# Fitting a nanobody to ribosome-binding factor A

This site on ribosome-binding factor A from Moorella thermoacetica poses a mixed chemical problem. Exposed strand backbone offers hydrogen bonds, while the neighbouring helices present hydrophobic side chains and charges of both signs. A binder has to cover the oily surface without stranding polar groups away from water. All structures and outcomes here are computed rather than measured, so real binding may differ.

Target sequence: MAVTARNQRVAEEMKKEIARIIRDEVKDPRLEAGLVSVTGVELSNDRHYAKVYVSIYGDEEARNQAMEGLARATSFIRREIGQRLSLRYTPEITFKLDVSIEHGDHINRLLARVRAGEYADE

Starting nanobody: QLQLVESGGGLVQAGGSLRLSCTASGSTATMGWFRQGPGKEREFVAVISVRSGYTYYVDSVKGRFTISRDNAKNTLYLQMNSLKSEDTAVYYCAANKSPFIDYFDYWGKGTRVTVSS

Numbering runs sequentially along each chain, without an antibody scheme. Each design is made from, and compared with, the best so far, called the working design.

## The charged helix and the loops around the strand

The first design combines A29→E with Y103→T and is predicted to diminish binding. In the starting nanobody, A29 in CDR1 only grazes target E32. Y103 in CDR3 does more, lying against target R23 and Y119 and hydrogen-bonding to R23 and the R20 backbone. Threonine probably cannot span that space, though the variant has no reliable placement to confirm this.

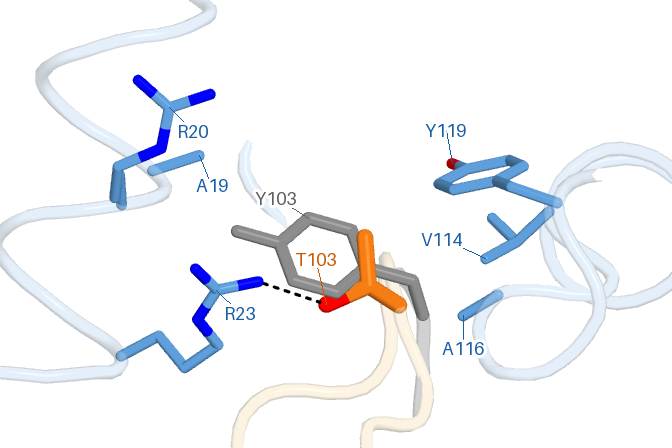
Binder Y103→T near target R20, R23 and Y119, with the old side chain gray, the new one orange and target residues blue. Only one of the repeated predictions is pictured each time, with dashes for its possible hydrogen bonds; the text counts only contacts that most of the models share.

S52→G with D105→R leaves predicted binding about the same. Glycine gives up the hydrogen bond from binder S52 in CDR2 to the target A33 backbone. In CDR3, position 105 trades its salt bridge with target R23 for one with target D121, and binder S98 gains a hydrogen bond to the target I22 backbone. Gains and losses may cancel, and neither substitution is kept.

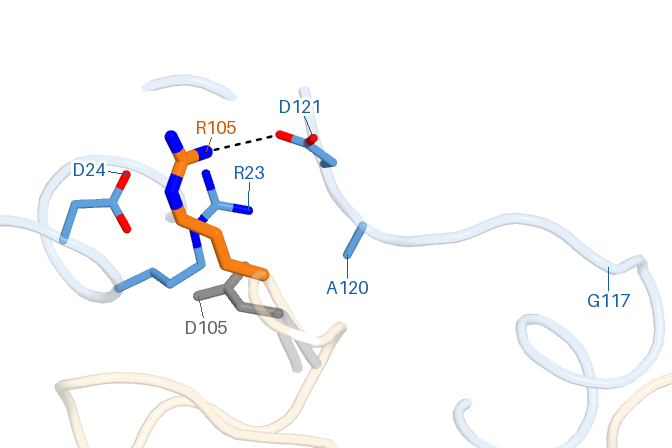
Binder D105→R with target R23, D24 and D121.

Pairing S52→N with Y54→P is predicted to diminish binding. In the working design, S52 contacts target A33, and Y54 covers target L35, Y57 and G58. Proline removes the aromatic surface and constrains the CDR2 backbone, a plausible cost, but the new contacts are uncertain.

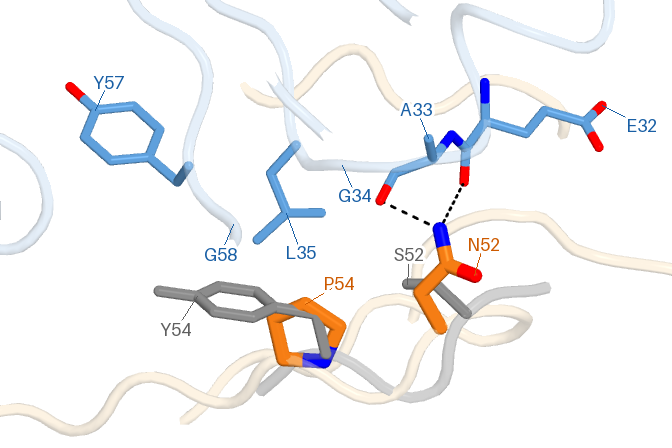
Binder S52→N and Y54→P beside target A33, L35 and Y57.

With Y103→A and F104→Y, predicted binding diminishes. Alanine removes the binder ring that lies against target R23 and Y119, whereas tyrosine adds only a hydroxyl to a ring that skims target L111 and V114. The truncation seems the likelier cause, although no dependable pose emerges.

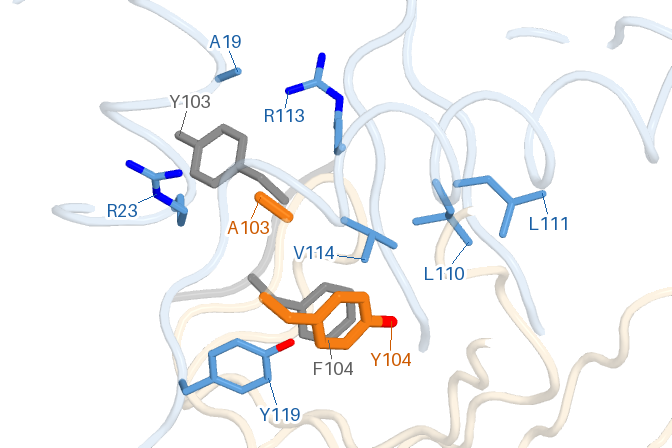
Binder Y103→A and F104→Y among target R23, L111, V114 and Y119.

P99→R together with Y103→W is predicted to diminish binding. Binder P99 nestles against target L31, E32 and V36, and its backbone hydrogen-bonds to that of V36. Both substitutions add bulk to closely engaged parts of CDR3, and tryptophan also lacks the tyrosine hydroxyl. Crowding is possible, but the variant's placement is unresolved.

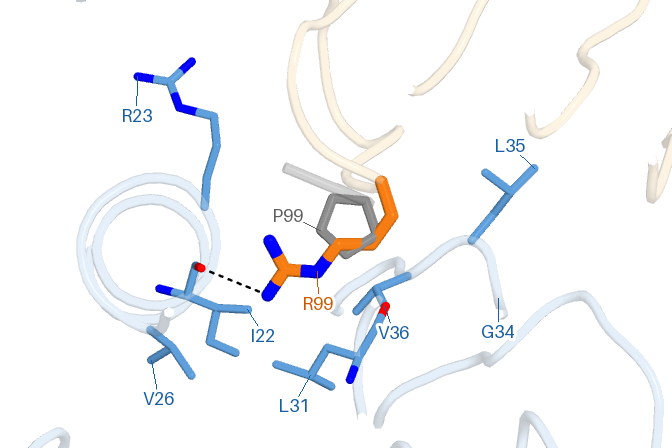
Binder P99→R near target L31, G34, L35 and V36.

For Y54→H with S98→Y, the prediction is greatly diminished binding. Histidine offers a smaller, more polar ring where binder Y54 covers target L35 and Y57. Tyrosine, meanwhile, puts a large ring where the small binder S98 meets target R23. Either could disturb the fit, and there is no trustworthy pose to distinguish them.

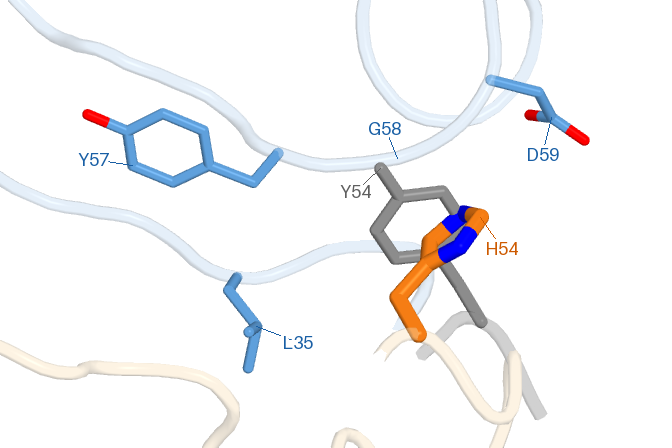
Binder Y54→H with target L35, Y57 and G58.

The design carrying Y56→H and F104→L is predicted to diminish binding sharply. Binder Y56 rests on the target helix at G104 and I107 and hydrogen-bonds to the G104 backbone, while binder F104 makes only glancing contact. Both side chains shrink, but with the new arrangement uncertain, the contacts do not explain so large a loss.

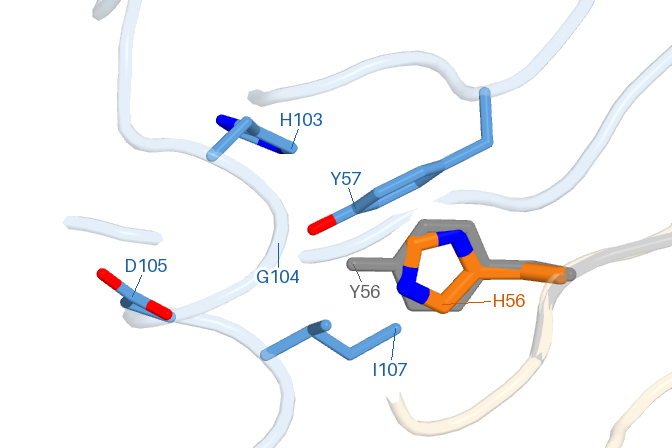
Binder Y56→H, laid onto the earlier design's pose, near target G104 and I107.

Combining R51→I and Y103→G greatly diminishes predicted binding. Binder R51 lies along target E32 and donates a hydrogen bond to the target P29 backbone, which an isoleucine side chain cannot do. Glycine removes the whole side chain at binder position 103 and may loosen CDR3. The variant cannot be placed with confidence.

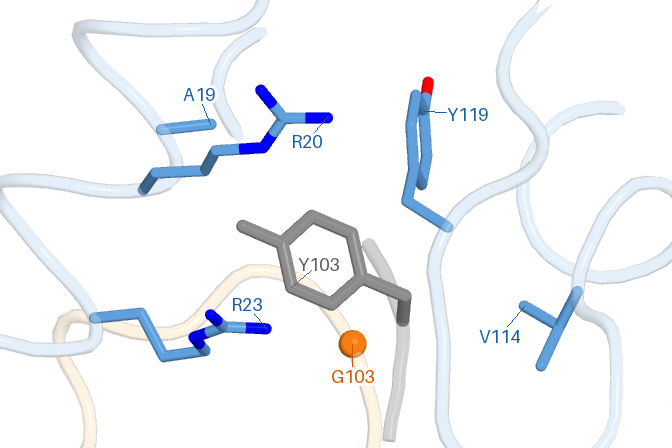
Binder Y103→G beside target A19, R20, R23 and Y119.

## CDR3, from its flanks to the strand edge

F104→Y with D105→N is predicted to boost binding, and this becomes the working design. Binder Y104 now sits against target L111 and V114. Binder D105 has a salt bridge to target R23 but lies close to the like charge of D24; neutral N105 hydrogen-bonds to both. Binder N96 also meets R23, although R51 and Y56 lose their hydrogen bonds to target backbone. Relief of repulsion and closer packing may each contribute.

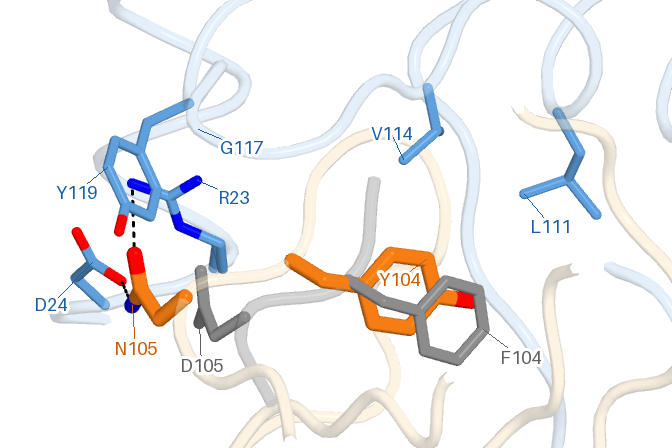
Binder F104→Y and D105→N with target R23, D24, L111 and V114.

R51→H with N96→V is predicted to diminish binding greatly. In the working design, R51 forms a salt bridge with target E32, and N96 touches target R23. The shorter, mostly neutral histidine is unlikely to keep that bridge, and branched valine may alter the base of CDR3. No reliable pose tests either idea.

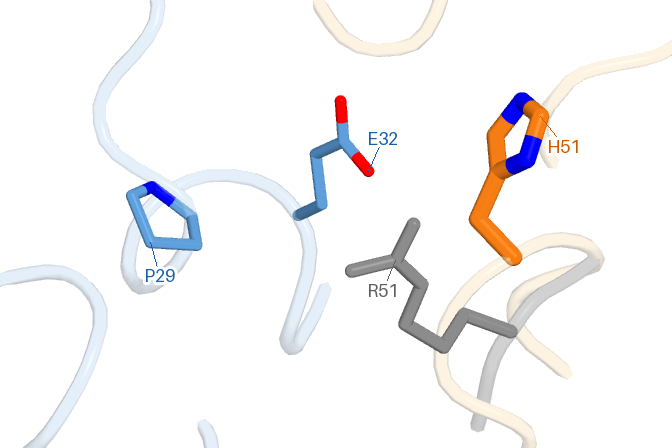
Binder R51→H near target P29 and E32.

When P99→V accompanies D102→L, predicted binding diminishes steeply. Both binder positions address the target strand: P99 pairs with the V36 backbone, and D102 hydrogen-bonds to S37 and the V38 backbone. The variant's contacts are uncertain, but a leucine side chain cannot form such bonds and could leave the strand's polar groups unsatisfied.

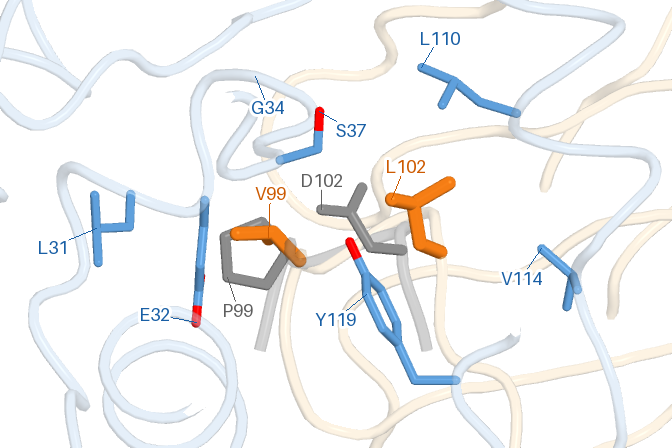
Binder P99→V and D102→L among target L31, E32, S37 and L110.

R51→K and P99→Q together make little difference to predicted binding. Lysine preserves the salt bridge with target E32. Glutamine retains the backbone pairing with target V36 and adds hydrogen bonds to the backbone of target E32 and G34. Proline is thus apparently replaceable when the strand pairing survives. The working design stays as it is.

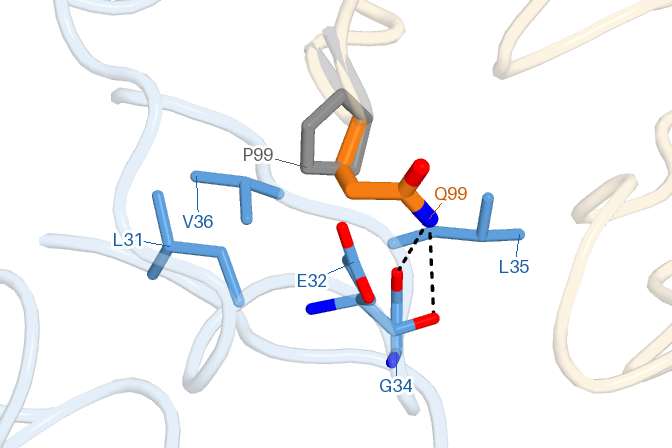
Binder P99→Q with target L31, E32, G34 and V36.

S98→T with N105→R is predicted to boost binding greatly, and both are carried forward. Binder T98 keeps serine's hydrogen bond to the target R23 backbone, adds one to the I22 backbone and reaches target K27, perhaps helped by its extra methyl group. Binder R105 still lies against R23, but loses asparagine's hydrogen bonds and brings like charges together. The contacts make threonine the easier explanation, though neither substitution is tested alone.

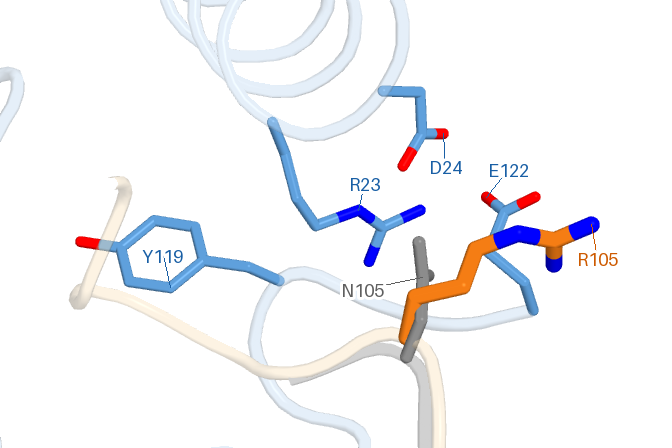
Binder N105→R near target R23, D24, Y119 and E122.

With D102→E and R105→D, binding is predicted to diminish sharply. Glutamate keeps the charge of binder D102 but is a methylene longer, which may spoil the hydrogen-bond geometry at target S37 and V38. Aspartate at binder position 105 could restore the salt bridge to target R23, along with the repulsion from D24. The resulting arrangement is unclear.

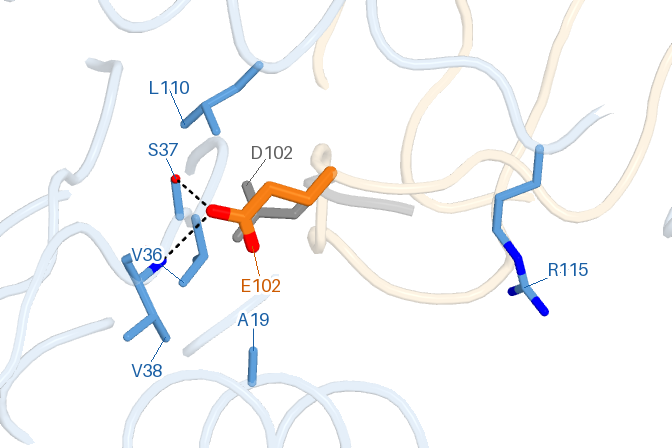
Binder D102→E beside target V36, S37 and V38.

T98→Q plus D102→Y also greatly diminishes predicted binding. Each replaces a short binder side chain at a position that hydrogen-bonds to target backbone, T98 at I22 and R23, and D102 at V38. No convincing pose results, but larger residues plausibly fit poorly where the chains approach so closely.

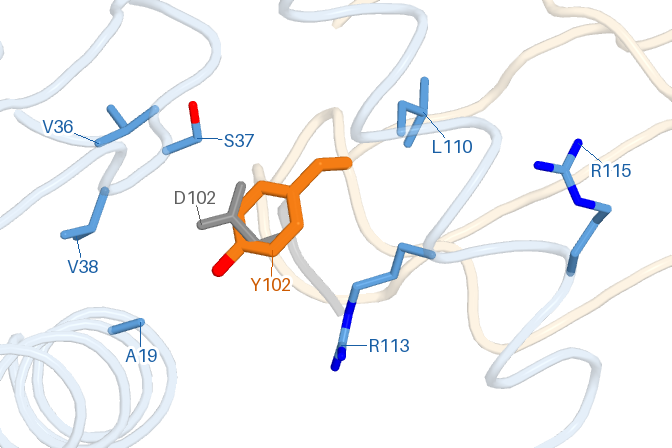
Binder D102→Y with target S37, V38, L110 and R113.

## Aromatic contacts on the helices

Y103→E with Y104→I is predicted to diminish binding greatly. The new contacts look attractive: binder E103 forms salt bridges with target R20 and R23, and I104 settles against target L111 and V114. However, the Y103 ring and its contact with target A19 are gone, as is the bridge from binder R51 to target E32. Charge pairing may not repay the lost packing and the cost of drawing a carboxylate out of water.

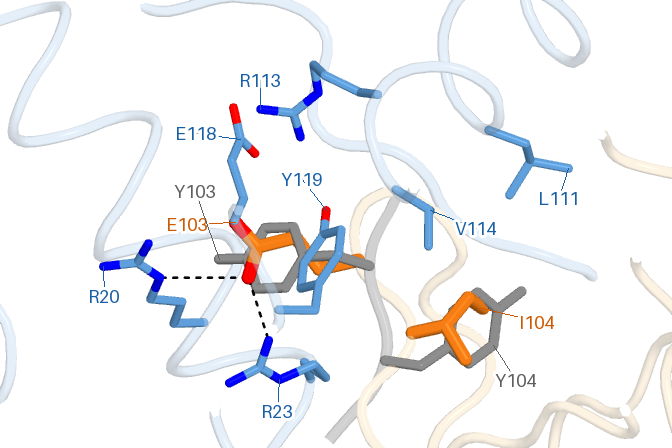
Binder Y103→E and Y104→I among target R20, R23, L111, V114 and Y119.

The pair T30→V and Y103→F is predicted to boost binding and enters the working design. In CDR1, valine makes hydrophobic contact with target L35, which threonine only brushes. Binder F103 loses the hydrogen bond to the target R20 backbone, yet fits against A19, R20, R23 and Y119. This suggests that the ring matters more than its hydroxyl, although the gain cannot be assigned to either substitution.

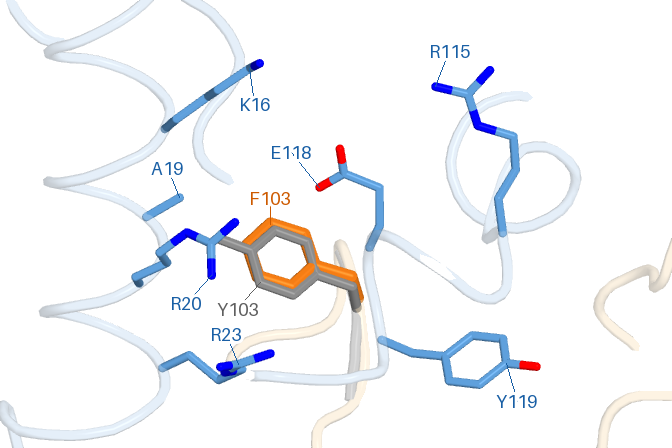
Binder Y103→F with target A19, R20, R23 and Y119.

Y56→T with Y104→M leaves predicted binding essentially unchanged, and neither is kept. Threonine loses the hydrogen bond to the target G104 backbone and scarcely reaches target I107. At binder position 104, methionine only grazes target R23, as tyrosine now does. The contacts of binder Y56 appear dispensable here, so their loss alone is a doubtful explanation for the earlier result with histidine.

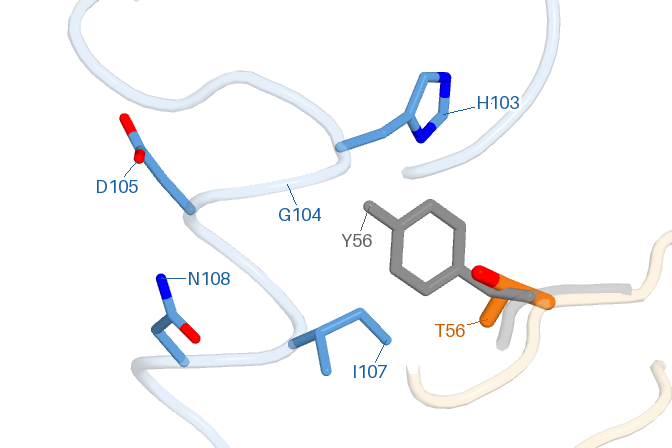
Binder Y56→T near target G104, I107 and N108.

## The whole interface

The best design overall carries T30→V, S98→T, Y103→F, F104→Y and D105→R. Together these are predicted to boost binding greatly over the start, and the interface is modelled with confidence.

Final nanobody: QLQLVESGGGLVQAGGSLRLSCTASGSTAVMGWFRQGPGKEREFVAVISVRSGYTYYVDSVKGRFTISRDNAKNTLYLQMNSLKSEDTAVYYCAANKTPFIDFYRYWGKGTRVTVSS

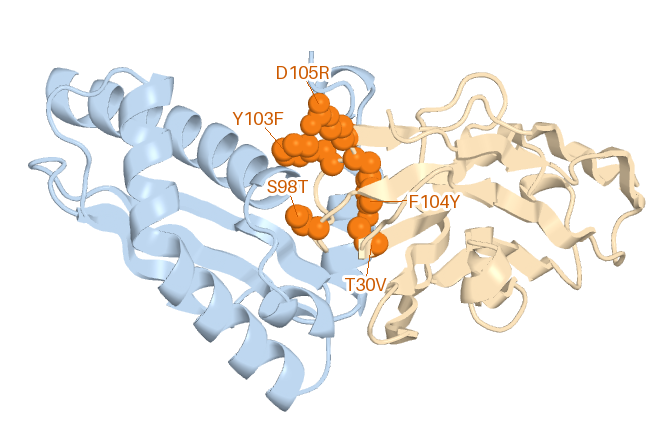
The whole final complex, with the target pale blue, the binder pale orange and side chains that differ from the start shown as orange spheres.

The predictions favor a CDR3 that pairs with the target strand while wrapping around target R23. Binder P99 and I101 hydrogen-bond through their backbones to target V36, D102 engages S37 and V38, and F100 lies between helix and strand against A19, I22, R23 and V38. Binder F100 and I101 are never varied, so their importance rests on contacts alone.

Because substitutions come in pairs, preferences at single positions are inferences. The favored binder has a small hydroxyl-bearing residue at 98, best seen with threonine, aspartate at 102, and phenylalanine or tyrosine at 103. Around this core, it offers valine at 30 and tyrosine at 54 to target L35, and arginine or lysine at 51 to target E32. Binder position 99 accepts proline or glutamine, 104 allows some variety, and 105 can be asparagine or arginine, with no need for a salt bridge to target R23.

The predictions disfavor designs with bulky residues at binder position 98, longer or nonpolar replacements for D102, no positive charge at 51, or a small residue, glutamate or tryptophan at 103. On this target, close packing and well-placed hydrogen bonds to backbone appear to count for more than matching every surface charge.